# Varying a minibinder against a GNAT acetyltransferase

The starting design is a helical minibinder of 74 residues that lies across several strands and loops of its target, a GNAT family N-acetyltransferase. The stretch joining its first two helices meets the strands, while its third and fourth helices reach mostly toward loops.

Target sequence: MALRPLNSAERALLEHLLSAEFDGAAELRAQLDRTEVVGPWAPGSVSVDLRVDEPGRHTGPSRLAPVGAAVLDEDGEYIGELLLWTDDAGRTLSALEYAWVTDDMPTVLPPVEHIWLV

Starting binder: LRNLDFDDYSDEELIDFALEVMTEGKGRIGVLSQRAVGEVIQERLPGVTLSEGLRWYAEFKRRFPAVARERARQ

Computed backbone of the complex, before any changes:
């Protein structure tokens, strides 16, 4: 239940996703130093809820940031997708989701080198 | 389905439900998100939390991986 800062894998992956060119990416990237992990979506899950520590309301609809991120294995096979959730009409980081298509739920994030921005 | 207990249903019933909620979840946001699928499950089953929907979907994928992969690749 205690909030924690982003770990190094989470930080690297979010920086990679937020390097995409879309409106608001720079503003979201500026939040990373004050982003905390609320908790995993399930025990051992790499999908996590995020909270950004800043004044103001977190109102407005949740939406996906407009960045496509395919995860490929060593053979180039599609094994999942990374999704970046935002609140406040796209202005506030709210979750990182790994939507896998492998048999078992992954317990480690893929390395940035396996993530292809689309 | 009326509850999330896998043992109450046939494989066909489980697969039909999963495909329906996956299709609706993908239709809402354009990608097959676990959160979107979990939200559809929650809406269809009174009293189910998002966390319970997410756990159900993860377990479905573990039990029926070929079905889950085929839908996800479409």
């Amino acid at each position: 239940m205690a909030l924690r800062p982003l770990n190094s894998a989470e930080r690297a992956l979010l920086e990679h996703l937020l390097s995409a060119e879309f409106d608001g990416a720079a503003e979201l990237r500026a939040q990373l130093d004050r982003t905390e992990v609320v908790g995993p979506w399930a025990p051992g899950s790499v999908s996590v809820d995020l909270r950004v520590d800043e004044p103001g309301r977190h109102t407005g609809p949740s939406r996906l940031a407009p960045v496509g991120a395919a995860v490929l294995d060593e053979d180039g096979e599609y094994i999942g997708e990374l999704l970046l959730w935002t609140d406040d009409a796209g202005r506030t980081l709210s979750a990182l989701e790994y939507a896998w298509v492998t048999d078992d739920m992954p317990t480690v994030l893929p390395p940035v080198e396996h993530i292809w921005l689309v | 389905l009326r509850n999330l207990d896998f043992d109450d249903y046939s494989d066909e019933e489980l697969i039909d439900f999963a495909l329906e909620v996956m299709t609706e979840g993908k239709g809402r946001i354009g990608v097959l998100s676990q959160r979107a699928v979990g939200e559809v499950i929650q809406e269809r089953l009174p009293g189910v939390t998002l966390s319970e929907g997410l756990r159900w979907y993860a377990e479905f994928k573990r039990r029926f991986p070929a079905v889950a992969r085929e839908r996800a690749r479409q």

Every structure and binding outcome here comes from prediction, and none has been measured. Each step makes one or two substitutions in the template, meaning the best design so far.

## S33K

Binder Ser33, in the loop before helix 2, hydrogen bonds to target Glu97. What happens when it becomes lysine?

The substitution is predicted to diminish binding sharply, and the template stays. No reliable pose emerges for the variant. Although lysine complements glutamate in charge, it may be too long for the space serine occupies.

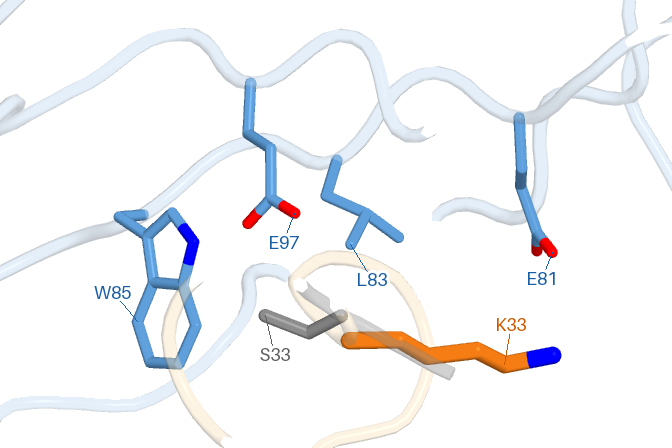
S33K laid onto the template's pose, with the old side chain gray, the new one orange, and target Glu81, Leu83, Trp85 and Glu97 blue. Here and below, any dashes link polar atoms that lie close in one sampled model; the description keeps to bonds found in a majority of the models.

## G27E

Gly27, in the binder's first helix, has no consistent contact with the target. Does a glutamate here matter?

It is predicted to boost binding, and G27E enters the template. Glu27 finds no target partner either, so contacts do not explain the gain. Replacing flexible glycine may steady the helix.

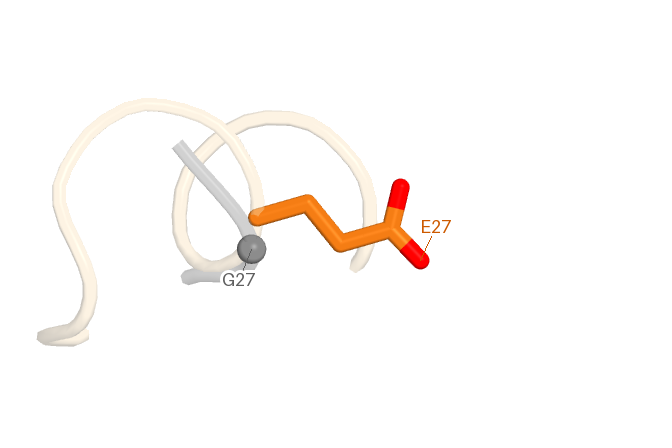
G27E, with no target residue near enough to draw.

## R62Q

From helix 3, binder Arg62 grazes target Asp103 and Asp104. How does neutral glutamine compare?

Predicted binding drops steeply, so arginine stays. Gln62 brushes target Asp103 and Met105, and binder Gln34 loses contact with target Ala99. A positive charge may be useful beside this acidic loop even without close contact.

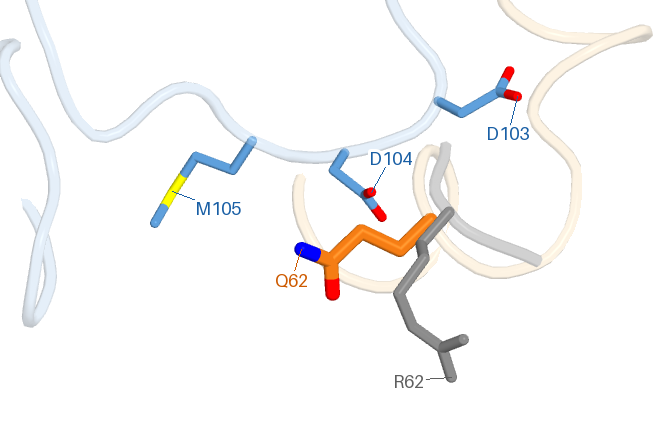
R62Q beside target Asp103, Asp104 and Met105.

## R73L

Binder Arg73, in helix 4, pairs with target Glu77 in the starting design but has no lasting partner in the current template. What does leucine do in its place?

R73L is predicted to boost binding and is carried forward. Leu73 rests against target Tyr78, suggesting that a nonpolar contact with the ring is worth more than an unengaged charge.

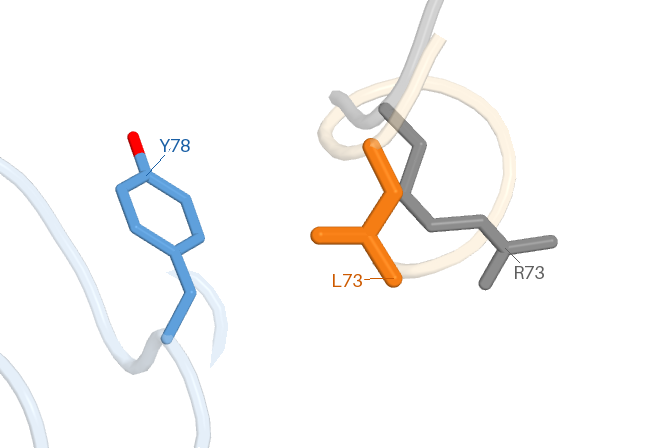
R73L next to target Tyr78.

## R35H and L54W

Binder Arg35, in helix 2, lies against target Trp41 and Trp85 and forms a salt bridge with Asp49. Binder Leu54, in helix 3, also meets Trp41. How do histidine at 35 and tryptophan at 54 fare?

Together they are predicted to diminish binding greatly, and neither is kept. His35 retains only the Trp41 contact, while Trp54 just skims target Ala42. Binder Ile29 and Ala58 also part from target Leu64 and Trp100, respectively. Histidine's shorter reach and tryptophan's bulk could both contribute.

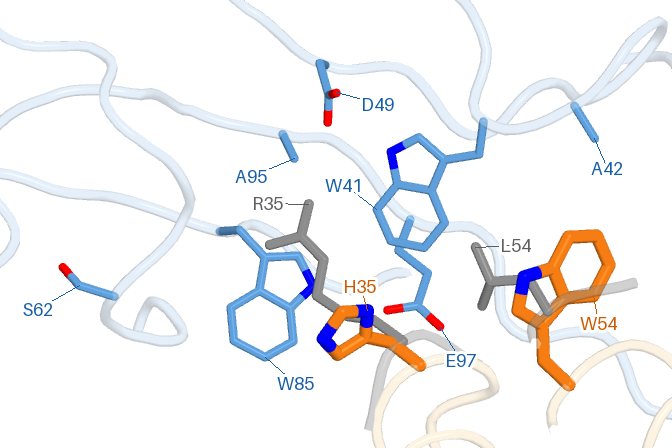
R35H and L54W among target residues including Trp41, Ala42, Asp49 and Trp85.

## R55E and R71V

Neither Arg55 in the binder's helix 3 nor Arg71 in its helix 4 regularly touches the target. What follows when they become glutamate and valine?

The pair is predicted to boost binding, and both join the template. The new residues remain outside the interface, but binder Val31 gains contact with target Glu81, and binder Gln34 now meets target Trp41 and hydrogen bonds to Ser47. Binder Ala72 eases off target Val101. The benefit seems indirect and cannot be assigned to either substitution alone.

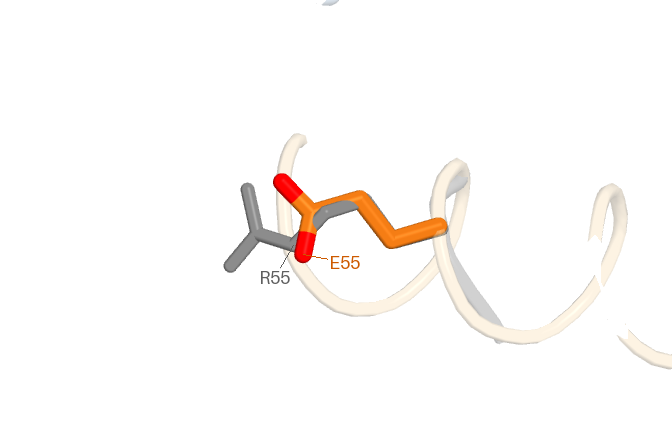
R55E, with no target residue within drawing range.

## R35M and A58W

Alongside its tryptophan contacts and salt bridge, binder Arg35 now makes a backbone hydrogen bond to target Glu97. Binder Ala58, in helix 3, sits against target Trp100. What if they become methionine and tryptophan?

A large loss of binding is predicted, leaving the template unchanged. Met35 keeps both tryptophan contacts but cannot form the salt bridge. Trp58 meets target Ala42 and Met105 instead of Trp100, and the binder shifts position. Lost charge, added bulk or both may be responsible.

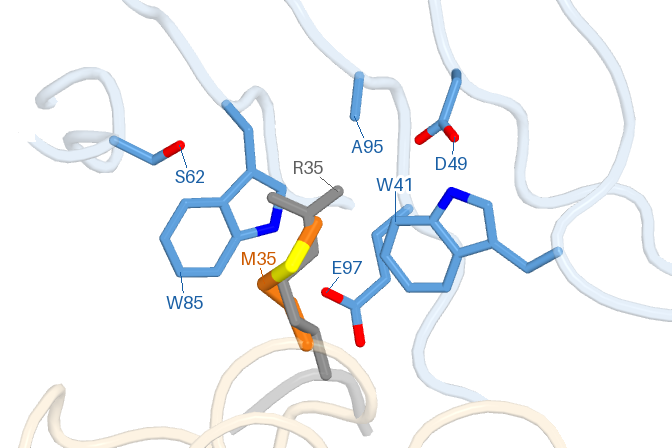
R35M with nearby target residues including Trp41, Asp49, Trp85 and Glu97.

## Q34R and A72Y

Binder Gln34, in helix 2, nestles among target Trp41, Glu97 and Trp100, with hydrogen bonds to Ser47, Glu97 and the Tyr98 backbone. Binder Ala72, in helix 4, lightly brushes target Tyr78 and Val101. What do arginine at 34 and tyrosine at 72 bring?

They are predicted to diminish binding severely and are dropped. The variant cannot be placed with confidence. Arginine plausibly disrupts glutamine's closely fitted hydrogen bonds, though the tyrosine may share the blame.

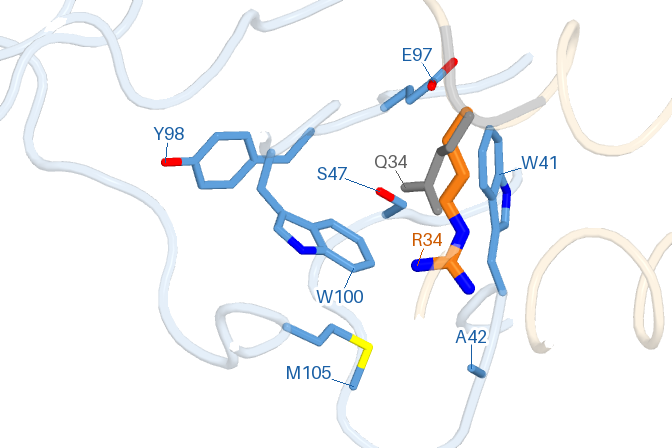
Q34R laid onto the template's pose, near target Trp41, Ser47, Glu97, Tyr98 and Trp100.

## V31L and A68I

Val31, in the binder's loop, touches target Glu81 and Leu83, while binder Ala68 in helix 4 touches target Val101. How do the larger leucine and isoleucine perform?

This pair is predicted to diminish binding, so the template holds. Both positions keep their partners, but binder Gln34 loses target Trp41, and binder Arg69 loses its salt bridge to target Glu77. The added volume may nudge other contacts out of place.

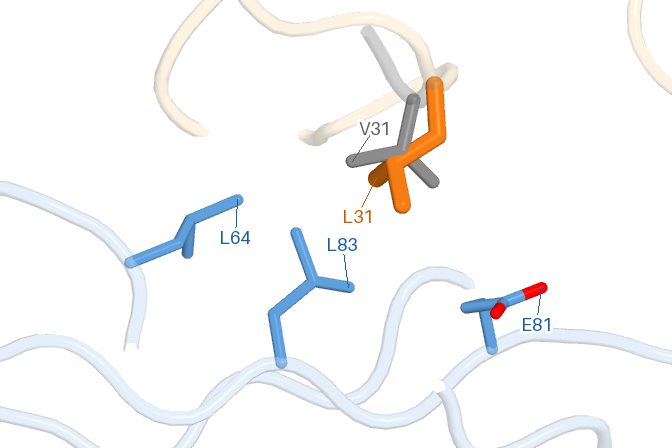
V31L facing target Leu64, Glu81 and Leu83.

## L32F

In the same binder loop, Leu32 makes only glancing contact with target Ala99 and Val101. What is the effect of phenylalanine?

Modelled binding is much weaker, and leucine remains. Phe32 does sit more snugly against both residues. However, binder Gln34 gives up its packing with target Trp41 and Glu97 and its bond to Ser47, gaining a bond to the Trp100 backbone. Closer local packing apparently comes at a neighbor's expense.

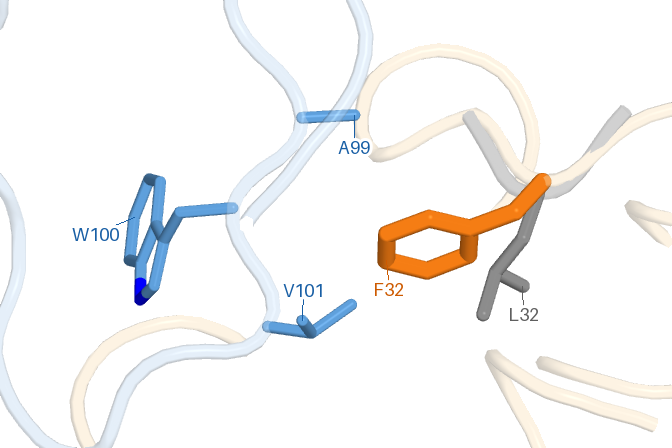
L32F alongside target Ala99, Trp100 and Val101.

## R62Q on the current template

Binder Arg62 now shares a backbone-to-backbone hydrogen bond with target Asp103. How does glutamine behave in this setting?

It is predicted to diminish binding, less steeply than before, and is set aside. Gln62 holds no target contact, and binder Gln34 loses its bond to target Ser47. Glutamine has the same backbone atoms, so arginine's charge or reach probably helps keep the acidic loop close.

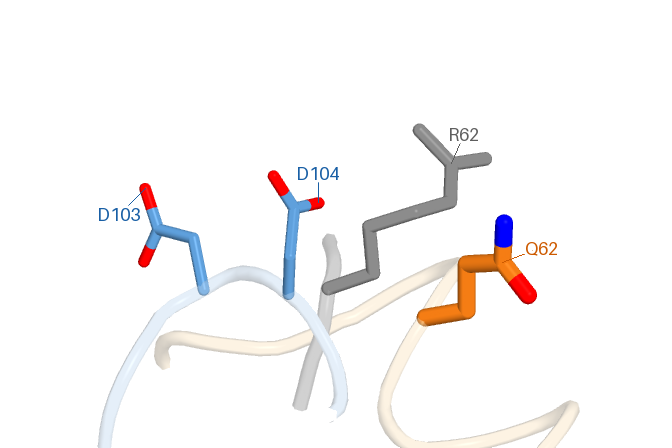
R62Q near target Asp103 and Asp104.

## R35E and R69K

Binder Arg35 pairs with target Asp49. In helix 4, binder Arg69 pairs with target Glu77, bonds to the Tyr78 backbone and touches Val101. What comes of glutamate at 35 and lysine at 69?

Binding is predicted to fall heavily, and both arginines stay. Glu35 keeps only the tryptophan contacts, and Lys69 only its salt bridge. Repulsion from target Asp49 is a likely factor, but this step cannot separate the two substitutions.

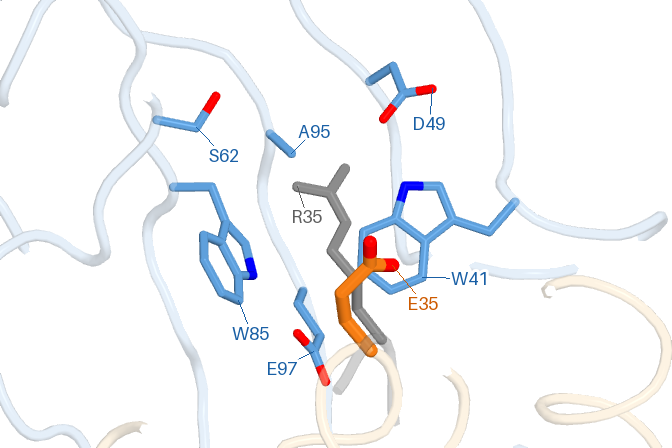
R35E amid target residues including Trp41, Asp49 and Trp85.

## V31I

Binder Val31 lies against target Glu81 and Leu83. Does isoleucine, one carbon larger, make a difference?

Predicted binding is essentially unchanged, and the template keeps valine. Ile31 meets the same two residues, so the site seems to tolerate the extra carbon without rewarding it.

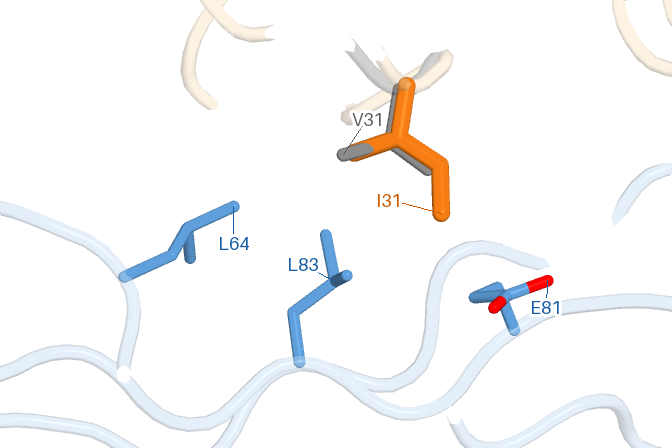
V31I beside target Leu64, Glu81 and Leu83.

## Q74R

Gln74, the binder's terminal residue, has no settled contact with the target. What does arginine change?

Q74R is predicted to diminish binding and is not retained. Arg74 also lacks a partner. Elsewhere, contacts come and go: binder Arg69 gains a salt bridge to target Asp103, for example, while binder Gln34 loses its bond to target Ser47. No local contact explains the result.

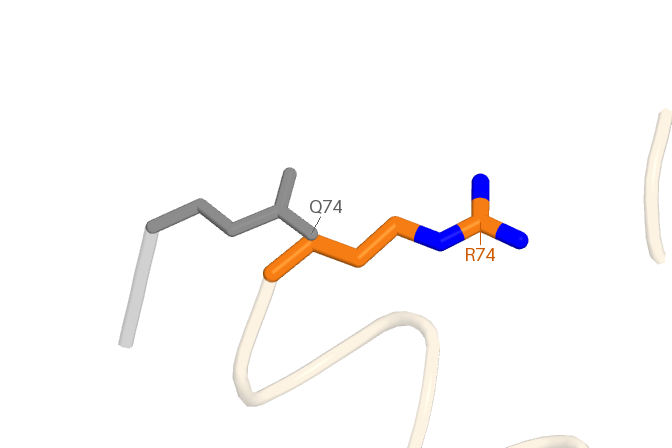
Q74R, with no target residue close enough to show.

## R35E

Binder Arg35 spans target Trp41, Trp85, Asp49 and Glu97. What does glutamate do as a single substitution?

It is predicted to diminish binding drastically, so the template stands. Glu35 preserves both tryptophan contacts and the backbone bond to Glu97, but the salt bridge is gone. This points to charge, since an acidic side chain now sits near acidic Asp49.

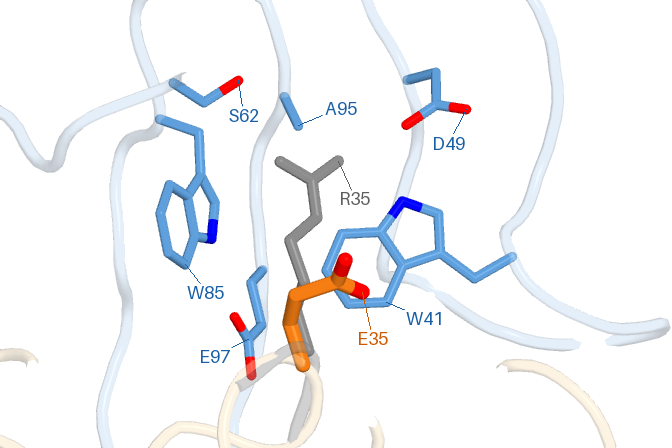
R35E with target Trp41, Asp49, Trp85 and Glu97 around it.

## L54E

Binder Leu54 leans on target Trp41. How does glutamate serve here?

The prediction is for far weaker binding, and leucine is kept. Glu54 hardly reaches Trp41, the pose moves, and binder Gln34 loses its bonds to target Ser47 and Tyr98. A carboxylate is probably a poor cover for this aromatic surface.

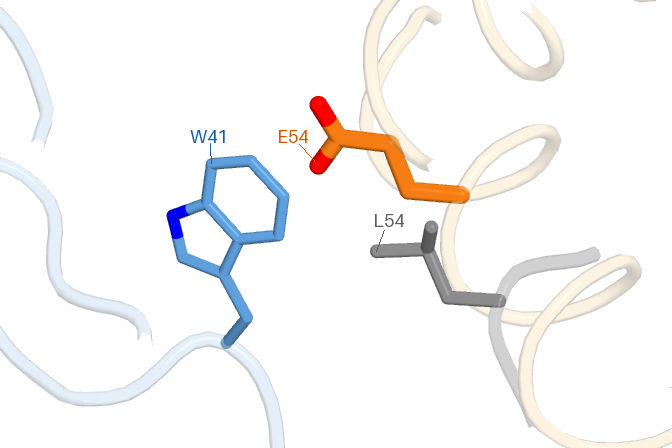
L54E next to target Trp41.

## The best design and what the target favors

The best design carries G27E, R55E, R71V and R73L. It is predicted to bind far better than the start, with a confidently modelled interface.

Final binder: LRNLDFDDYSDEELIDFALEVMTEGKERIGVLSQRAVGEVIQERLPGVTLSEGLEWYAEFKRRFPAVAREVALQ

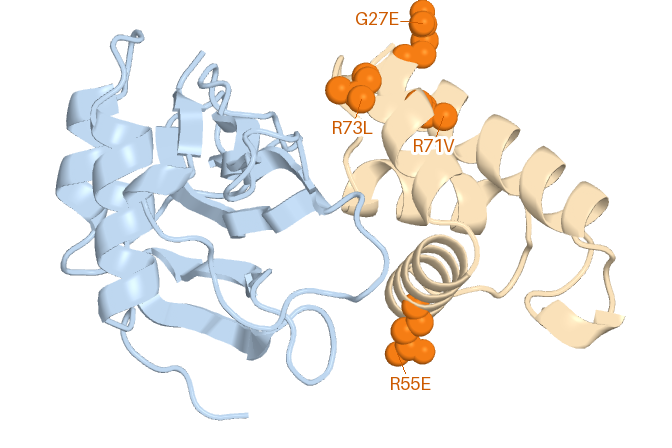
The final complex, with the target pale blue, the binder pale orange and side chains that differ from the start as orange spheres.

The predictions favor a precise polar center on the binder: small Ser33 bonding to target Glu97, Gln34 bonding to target Ser47, Glu97 and Tyr98, and long, positive Arg35 reaching target Asp49 along Trp41 and Trp85. Every variant that replaces one of these fares far worse, though several also carry a second substitution.

Around that center, they favor modest nonpolar side chains. Binder Ile29 covers target Leu64 and Trp85, valine or isoleucine at 31 covers target Leu83, Leu54 meets target Trp41, Ala58 meets target Trp100, and Leu73 meets target Tyr78. Binder Lys61 also engages Trp100, while binder Arg62 and Arg69 face the target's acidic loops. Away from the interface, the favored design has glutamate at 27 and the Glu55 and Val71 pair.

The predictions argue against acidic residues at binder positions 35 and 54, lysine at 33, phenylalanine at 32 and glutamine at 62. Extra bulk near the center calls for caution, because a closer contact in one place can cost hydrogen bonds next door.